Q: The target is a leucine-rich repeat protein from Leptospira: MNFSATHIRFQKTTVFFLLIPFGFFPVQSQDYSYRTFKDLTEALQSAIEYSVEDVRILDLSQQNLTVLPKEIGRLKDLQYLNLSYNRLTLLPKEIGQLLNLQELGLQGNSFSPEERERIRKLLPNCEIDFE

The starting binder is a nanobody: DVQLVESGGGSVQAGGSLRLSCAASGKIPSNYAMGWFRQAPGKEREGVAAGIRSRDPTYYADSVKGRFTVSLDNAENTVYLQMNSLKPEDTALYYCAASRFLSRLFSGPGGIDYWGQGTQVTVSS

Modelled complex:
């Protein structure tokens, strides 16, 4: 039995099994919460350069962004991306590389109807909040 | 018609704990996020903690991470906020909120579908 498999399987708590001859005592730790990243550079460093944790939640709201860098597409584990309250008028096509994205917050930006449709086609299985 | 009703607020000494509850009347769709905002005197209302479909993923403001725990009871249509190691700066009016989008529960109070009435938490030094 190995401890790493047990750690991965508990969403509410991480349970360590202390190997004692002929028995186990569970040891629990709490590490199922996903960190909310608020900086794209830090998220890329954590997920790509250092490979220290999955980046699943990225909140770039209210950062006065006019451009979203194409590097966003490298965060393959991303499930929630908040871009609300920026100055975006288009998104890079690389947003479509986020195959695990469940929700995209775009409230408070300035997307044309044509760009909204393009974004829907890039992310057909994602809930998108334009308003 | 959905109404959110908070309970569990009160006064406590620094270092203490409180548990807030928020019961939803009516049916909130299972894909909705639920969470908590707070508003301290003279400050803007800010997101504190949120979750979707129980706990995965869950989200916390940096100022409360490690001290507060949000949990959802889908069978009872209730969200809880366990607040441990309370500090005077946690003093605020705490609001339950529900939204179709998790992002609205941590971007600020705009675009929230349902609000509770608020419950006061006061932490004395």
């Amino acid at each position: 039995m190995n401890f790493s498999a047990t750690h991965i399987r508990f969403q509410k708590t991480t349970v360590f099994f202390l190997l004692i001859p002929f028995g186990f005592f569970p040891v629990q730790s709490q590490d199922y919460s996903y960190r909310t990243f608020k900086d794209l550079t830090e998220a890329l460093q954590s997920a790509i350069e250092y490979s220290v944790e999955d980046v699943r939640i990225l909140d770039l709201s209210q950062q006065n962004l006019t451009v979203l860098p194409k590097e966003i597409g490298r965060l393959k584990d991303l499930q929630y991306l908040n871009l609300s309250y920026n100055r975006l008028t288009l998104l890079p096509k690389e947003i479509g590389q986020l195959l695990n994205l469940q929700e995209l917050g775009l409230q408070g930006n300035s997307f044309s109807p044509e760009e909204r449709e393009r974004i829907r086609k890039l992310l057909p299985n994602c809930e998108i909040d334009f308003e | 018609d959905v109404q959110l009703v908070e309970s569990g607020g009160g006064s406590v000494q620094a270092g203490g704990s409180l548990r807030l509850s928020c019961a939803a009347s009516g049916k909130i769709p299972s894909n909705y996020a639920m969470g908590w905002f707070r508003q301290a005197p003279g400050k803007e209302r800010e997101g504190v903690a949120a979750g979707i479909r129980s706990r995965d993923p869950t989200y916390y403001a940096d100022s409360v991470k490690g001290r507060f725990t949000v949990s959802l009871d889908n069978a009872e249509n209730t969200v809880y906020l366990q607040m441990n190691s309370l500090k005077p700066e946690d003093t605020a009016l705490y609001y339950c909120a529900a939204s179709r989008f998790l992002s609205r529960l941590f971007s600020g109070p705009g675009g929230i579908d349902y609000w509770g009435q608020g419950t006061q938490v006061t932490v004395s030094s």

Where do they meet?

A: The nanobody's CDR2 lies near target Y34, T36, I57 and Y80, while its CDR3 crosses strands carrying target N82 and the acidic E103, E127 and D129. Structures and binding outcomes here are all computed rather than measured. Numbering runs sequentially along each chain, without an antibody scheme. Every change is to the binder, and each candidate is compared with the parent, the best design so far.

Q: Would D56F/F101V be preferred over the starting design?

A: No, it is predicted to bind far worse, and no reliable pose emerges. In the parent, D56 in CDR2 touches target Y34, and F101 in CDR3 spans target E103, E127, I128 and D129. Valine may be too short for that surface, though either change could be responsible.

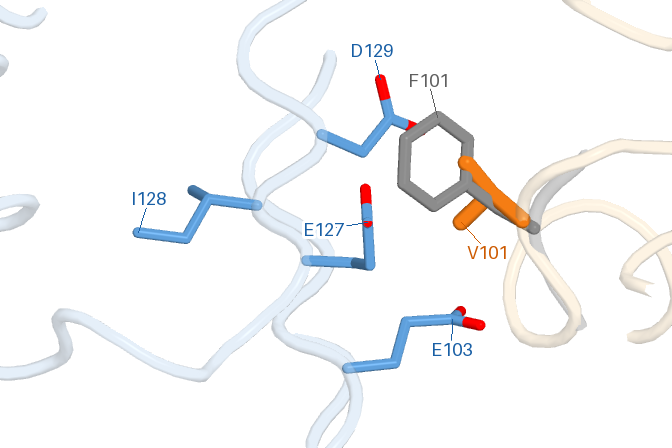
F101V laid onto the parent's pose near target E103 and E127–D129, with the old side chain gray, the new one orange and target residues blue. The close-ups each come from a single predicted structure, whose polar contacts are dashed; some don't hold up in repeat predictions, and the text doesn't count them.

Q: Say whether P57V/S103V/G110R raises binding.

A: It does in the prediction, and becomes the parent. V57 still touches target Y34 and Y80 but leaves target I57. V103 gives up serine's side-chain hydrogen bond to target E103, keeps the backbone one and adds packing on target Y80. R110 reaches target Y85, which glycine only grazed. Added packing may outweigh the lost hydrogen bonds, but no single change can take credit.

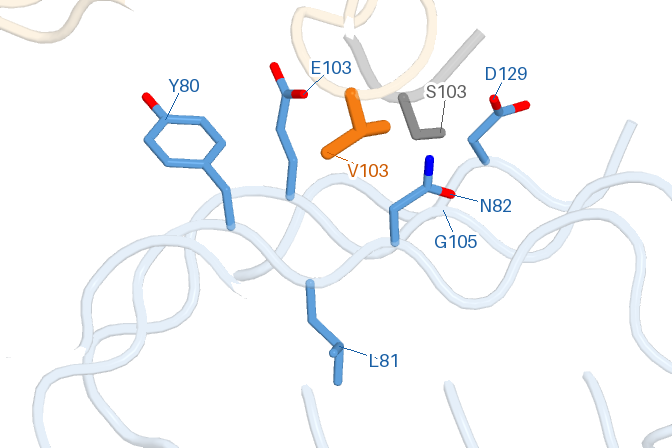
S103V beside target Y80, N82 and E103.

Q: Is Y32W/F106M a stronger binder, a weaker one, or no different?

A: A stronger one, as modelled, so both changes carry forward. Binder position 32, in CDR1, makes no lasting contact either way. M106 keeps phenylalanine's contact with target I57 but leaves target Y80, while binder S107 regains a backbone hydrogen bond to target Q62 and meets target Y85. Flexible methionine may let CDR3 settle better.

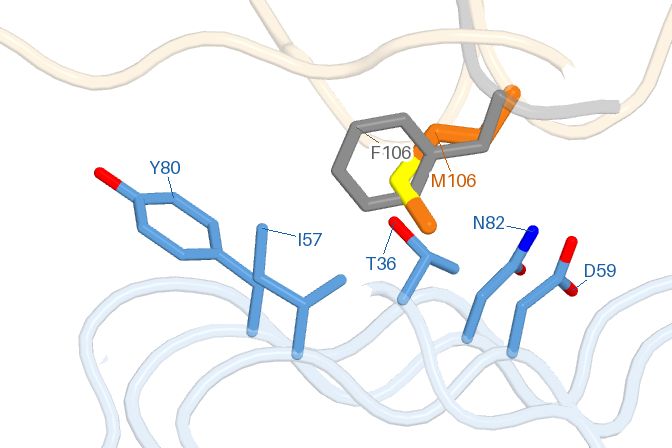
F106M near target I57, D59 and Y80.

Q: Would D56L/F101E/V103P engage the target better than the parent?

A: No, predicted binding is far weaker, with no dependable pose. The parent's D56 touches target Y32, and its V103 backbone hydrogen-bonds to target N82 and E103. Proline has no backbone NH to donate, and glutamate replaces the F101 ring beside acidic target residues; either could be disruptive.

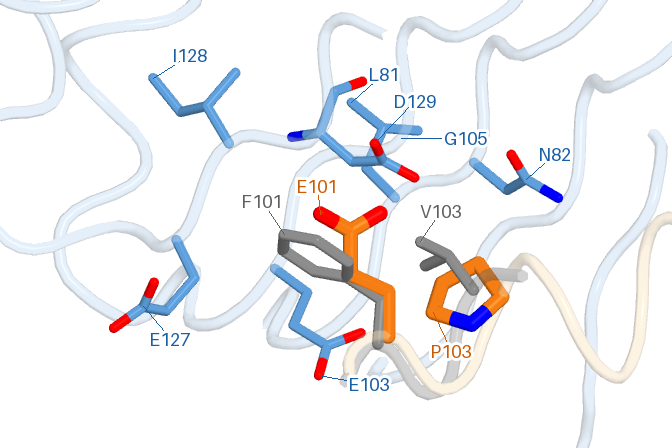
F101E/V103P laid onto the parent's pose near target N82, E103, E127 and D129.

Q: Does D56T/F101L/L102I raise binding?

A: No, it lowers predicted binding. T56 drops the contact with target Y32, and L101 no longer reaches target I128. I102 preserves leucine's packing on target Y80 and backbone bond to target E103, so the other changes look more suspect.

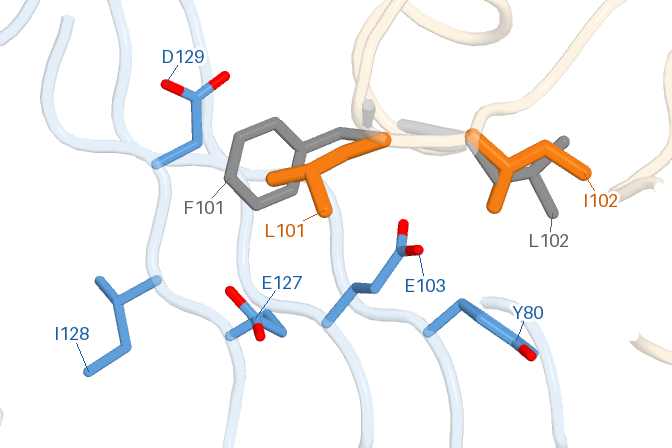
F101L/L102I beside target Y80, E103 and E127–D129.

Q: How does I52F/M106T sort: stronger, weaker or unchanged?

A: Weaker, by prediction. Position 52 in CDR2 rests on target Y80 either way. T106 loses target I57 and only brushes target D59 and N82, and binder S107 loses its hydrogen bond to target N82. Short, polar threonine probably covers this patch poorly.

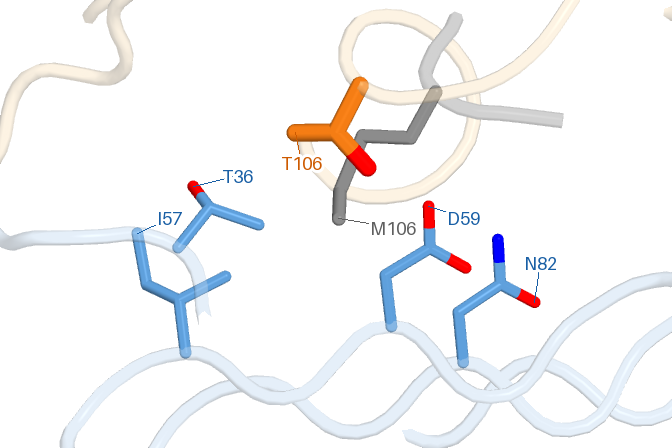
M106T near target I57, D59 and N82.

Q: Would V57I/R104E be preferred over the parent?

A: No, the parent is expected to bind better. Binder I57 keeps target Y80 and adds target I57, but E104 replaces arginine's salt bridge to target D129 with a nearby like charge. That repulsion plausibly outweighs the extra packing.

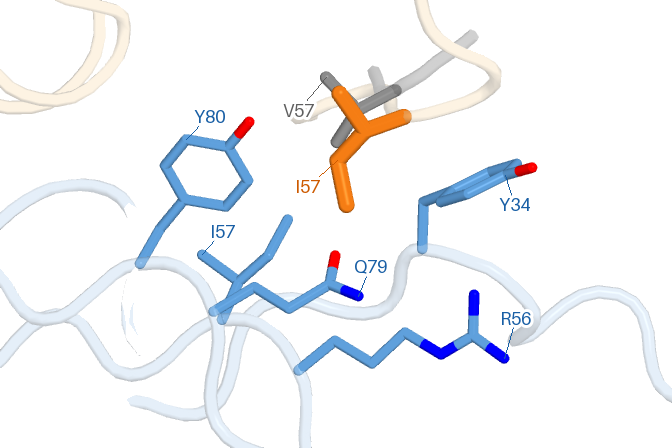
V57I beside target Y34, I57 and Y80.

Q: Say whether D56Y/T58N/R104P improves binding.

A: It doesn't; modelled binding falls sharply and the pose moves. In CDR2, N58 gains packing on target S33, but Y56 only skims target Y32 and Y34. P104 forfeits the salt bridge to target D129, and binder F101 slips off target I128 and D129. Proline may also distort CDR3.

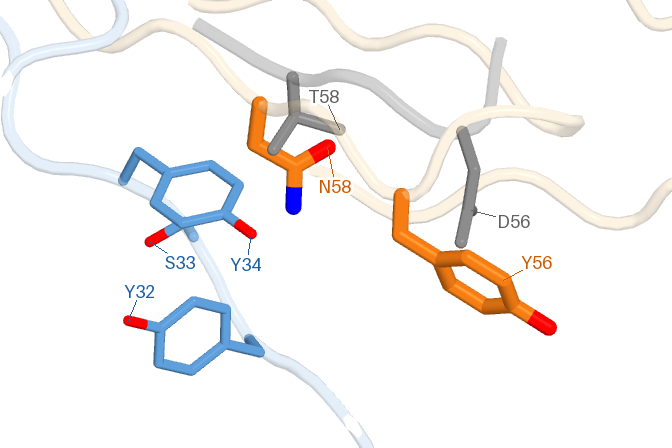
T58N/D56Y near target Y32, S33 and Y34.

Q: Is T58L/R104T/R110Y stronger, weaker or the same?

A: Weaker, in the model. L58 gains packing on target S33, and Y110 meets target Y85 as arginine did. T104 hydrogen-bonds to target D129, but a neutral hydroxyl probably cannot replace the salt bridge. The candidate also sheds positive charge facing an acidic site.

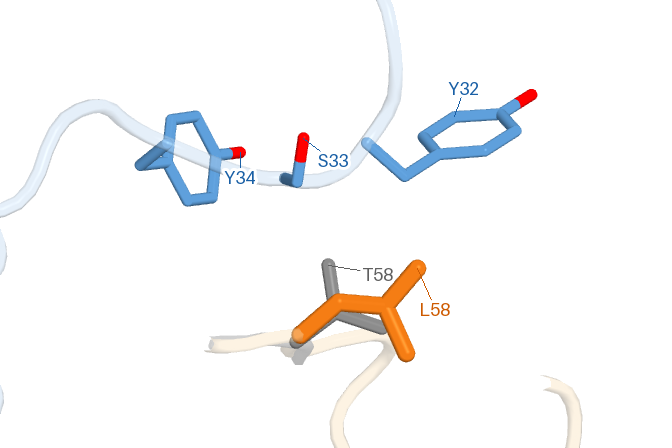
T58L beside target Y32, S33 and Y34.

Q: Would F101R/V103H/M106Y be favored over the parent?

A: No, it is predicted to be far worse, and has no trustworthy pose. Arginine might seem suited to the target acids around F101, but it removes the ring that packs across them. Larger residues could also crowd target N82 and G105 at position 103, or target I57 at 106.

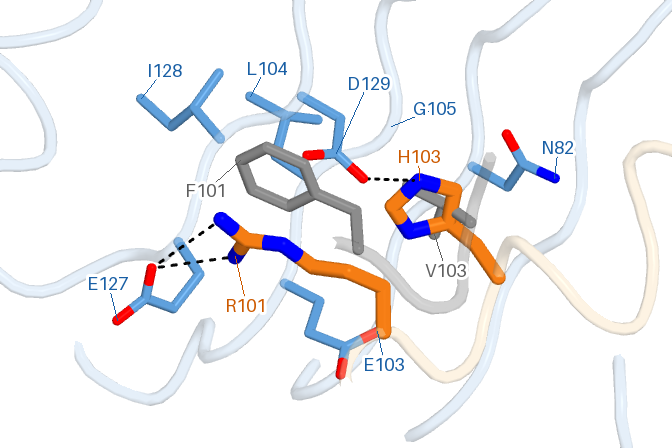
V103H/F101R near target N82, E103, G105 and E127–D129.

Q: Does R100Y/S107Q/R110A strengthen binding?

A: No, computed binding drops. Y100 trades the salt bridge to target E127 for a hydrogen bond and packing, and A110 scarcely reaches target Y85. Binder Q107 adds hydrogen bonds to target S84 and Q107 but loses the backbone bond to target Q62. The new bonds apparently cannot offset these losses.

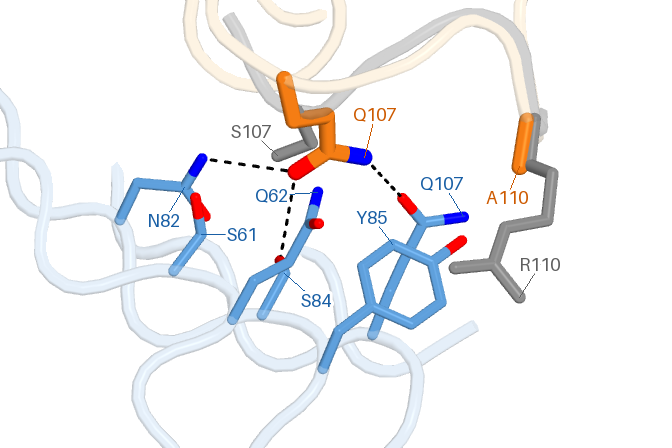
S107Q/R110A near target Q62, N82, S84, Y85 and Q107.

Q: Where does V57W/T58F fall: stronger, weaker or unchanged?

A: Much weaker, as predicted. W57 adds target Y34 and I57 to valine's contact with target Y80, while F58, like threonine, only grazes target S33 and Y34. The pose shifts and binder R55 loses its packing on target Q102, suggesting that the added bulk displaces CDR2.

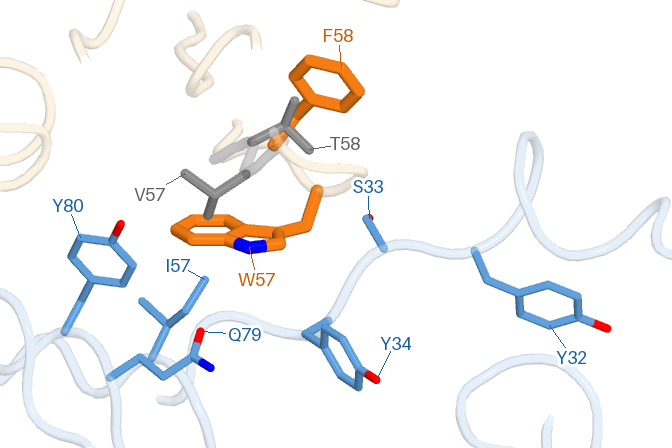
V57W/T58F near target S33, Y34, I57 and Y80.

Q: Would S99D/R100K/L105F be preferred over the parent?

A: Yes, it is predicted to bind better and becomes the new parent. K100 keeps the salt bridge to target E127 and also packs against it, while binder R110 gains a backbone hydrogen bond to target Q107. Positions 99 and 105 have no stable target contact before or after, so any effect may come through CDR3's shape.

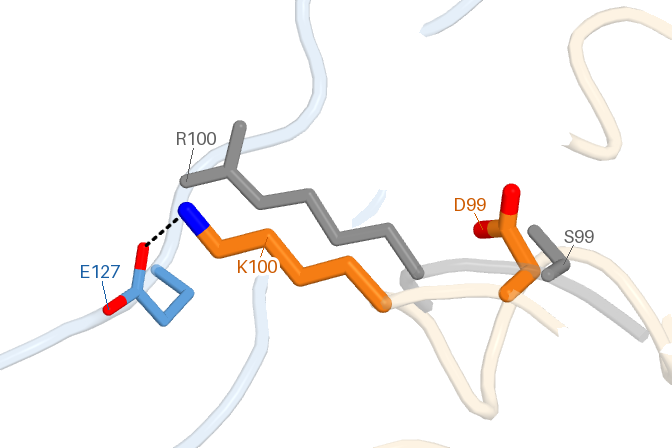
R100K/S99D near target E127.

Q: Say whether R55F/F101Y/S107R raises binding.

A: It doesn't; predicted binding is far lower, with no reliable pose. Phenylalanine cannot make R55's hydrogen bonds to target Y80 and Q102, and arginine may not fit where S107 meets target Q62, N82 and Y85. Tyrosine only adds a hydroxyl to F101, but its effect cannot be separated here.

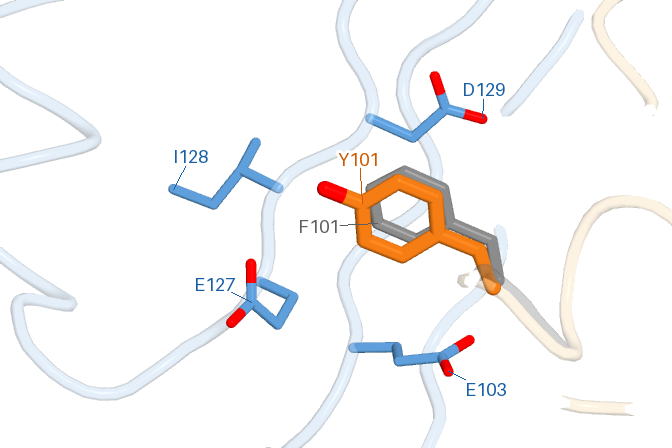
F101Y laid onto the parent's pose near target E103 and E127–D129.

Q: Is N31D/D56G stronger, weaker or no different?

A: About the same, by prediction, so the parent stays. Binder position 31 makes no persistent contact, and 56 only brushes the target either way. Binder R55 gains a salt bridge to target E103 but loses packing on target Q102, and binder I52 leaves target Y80. These shifts may cancel.

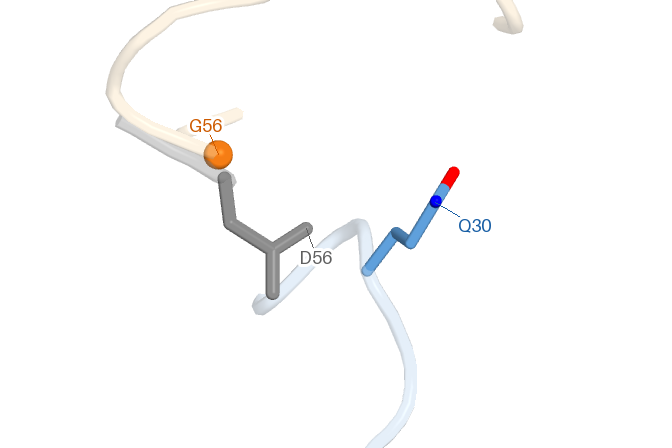
D56G near target Q30.

Q: Would R55Y/F101V/R110K be favored over the parent?

A: No, the parent is expected to bind far better. Y55 loses arginine's hydrogen bonds to target Y80 and Q102. V101 still touches target E103 and E127 but misses I128 and D129. K110 keeps the hydrogen bond to target E131's backbone but loses the one to target Q107. These losses probably add up.

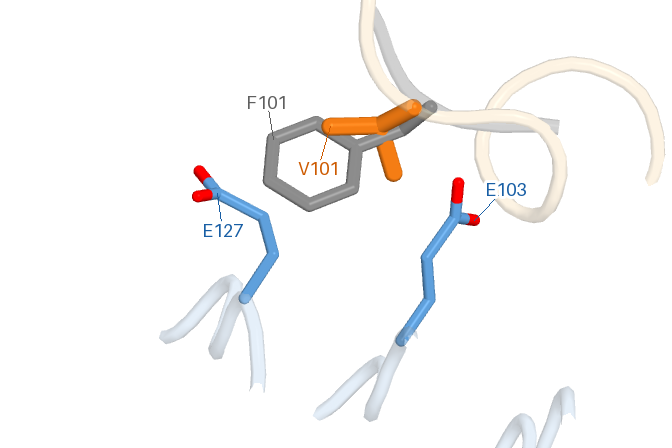
F101V beside target E103 and E127, with the parent laid onto the new pose.

Q: Which design is best overall?

A: The one carrying Y32W/P57V/S99D/R100K/S103V/L105F/F106M/G110R, predicted to bind far better than the start, with a confidently modelled interface: DVQLVESGGGSVQAGGSLRLSCAASGKIPSNWAMGWFRQAPGKEREGVAAGIRSRDVTYYADSVKGRFTVSLDNAENTVYLQMNSLKPEDTALYYCAADKFLVRFMSGPRGIDYWGQGTQVTVSS

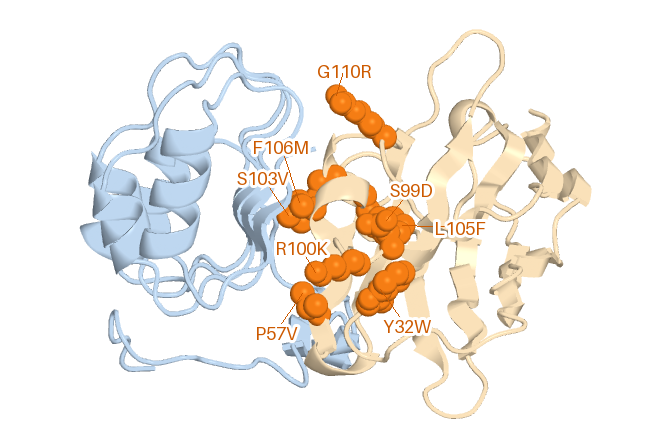
The final complex, with the target pale blue, the binder pale orange and side chains that differ from the start as orange spheres.

Q: What does this target want from a binder?

A: The predictions favor a CDR3 with phenylalanine at 101, lying across target E103 and E127–D129, flanked by positive charges: K100 for target E127 and R104 for target D129. Every candidate replacing F101 or R104 fares worse, although each carries other changes too.

The favored CDR3 also has aliphatic L102 and V103, whose backbones bond to target E103, with M106 on target I57, small S107 bonding to target Q62 and N82, and R110 reaching target Q107 and E131. In CDR2, I52 and V57 pack on target Y80, R55 hydrogen-bonds to target Y80 and Q102, and Y59 rests on target T36. Framework Y60 and D62 meet target S33 and K38, respectively.

With the same caution about combined changes, the predictions argue against acids at 101 or 104, proline at 103 or 104, a short polar residue at 106, aromatics at 55, and paired bulky rings at 57 and 58.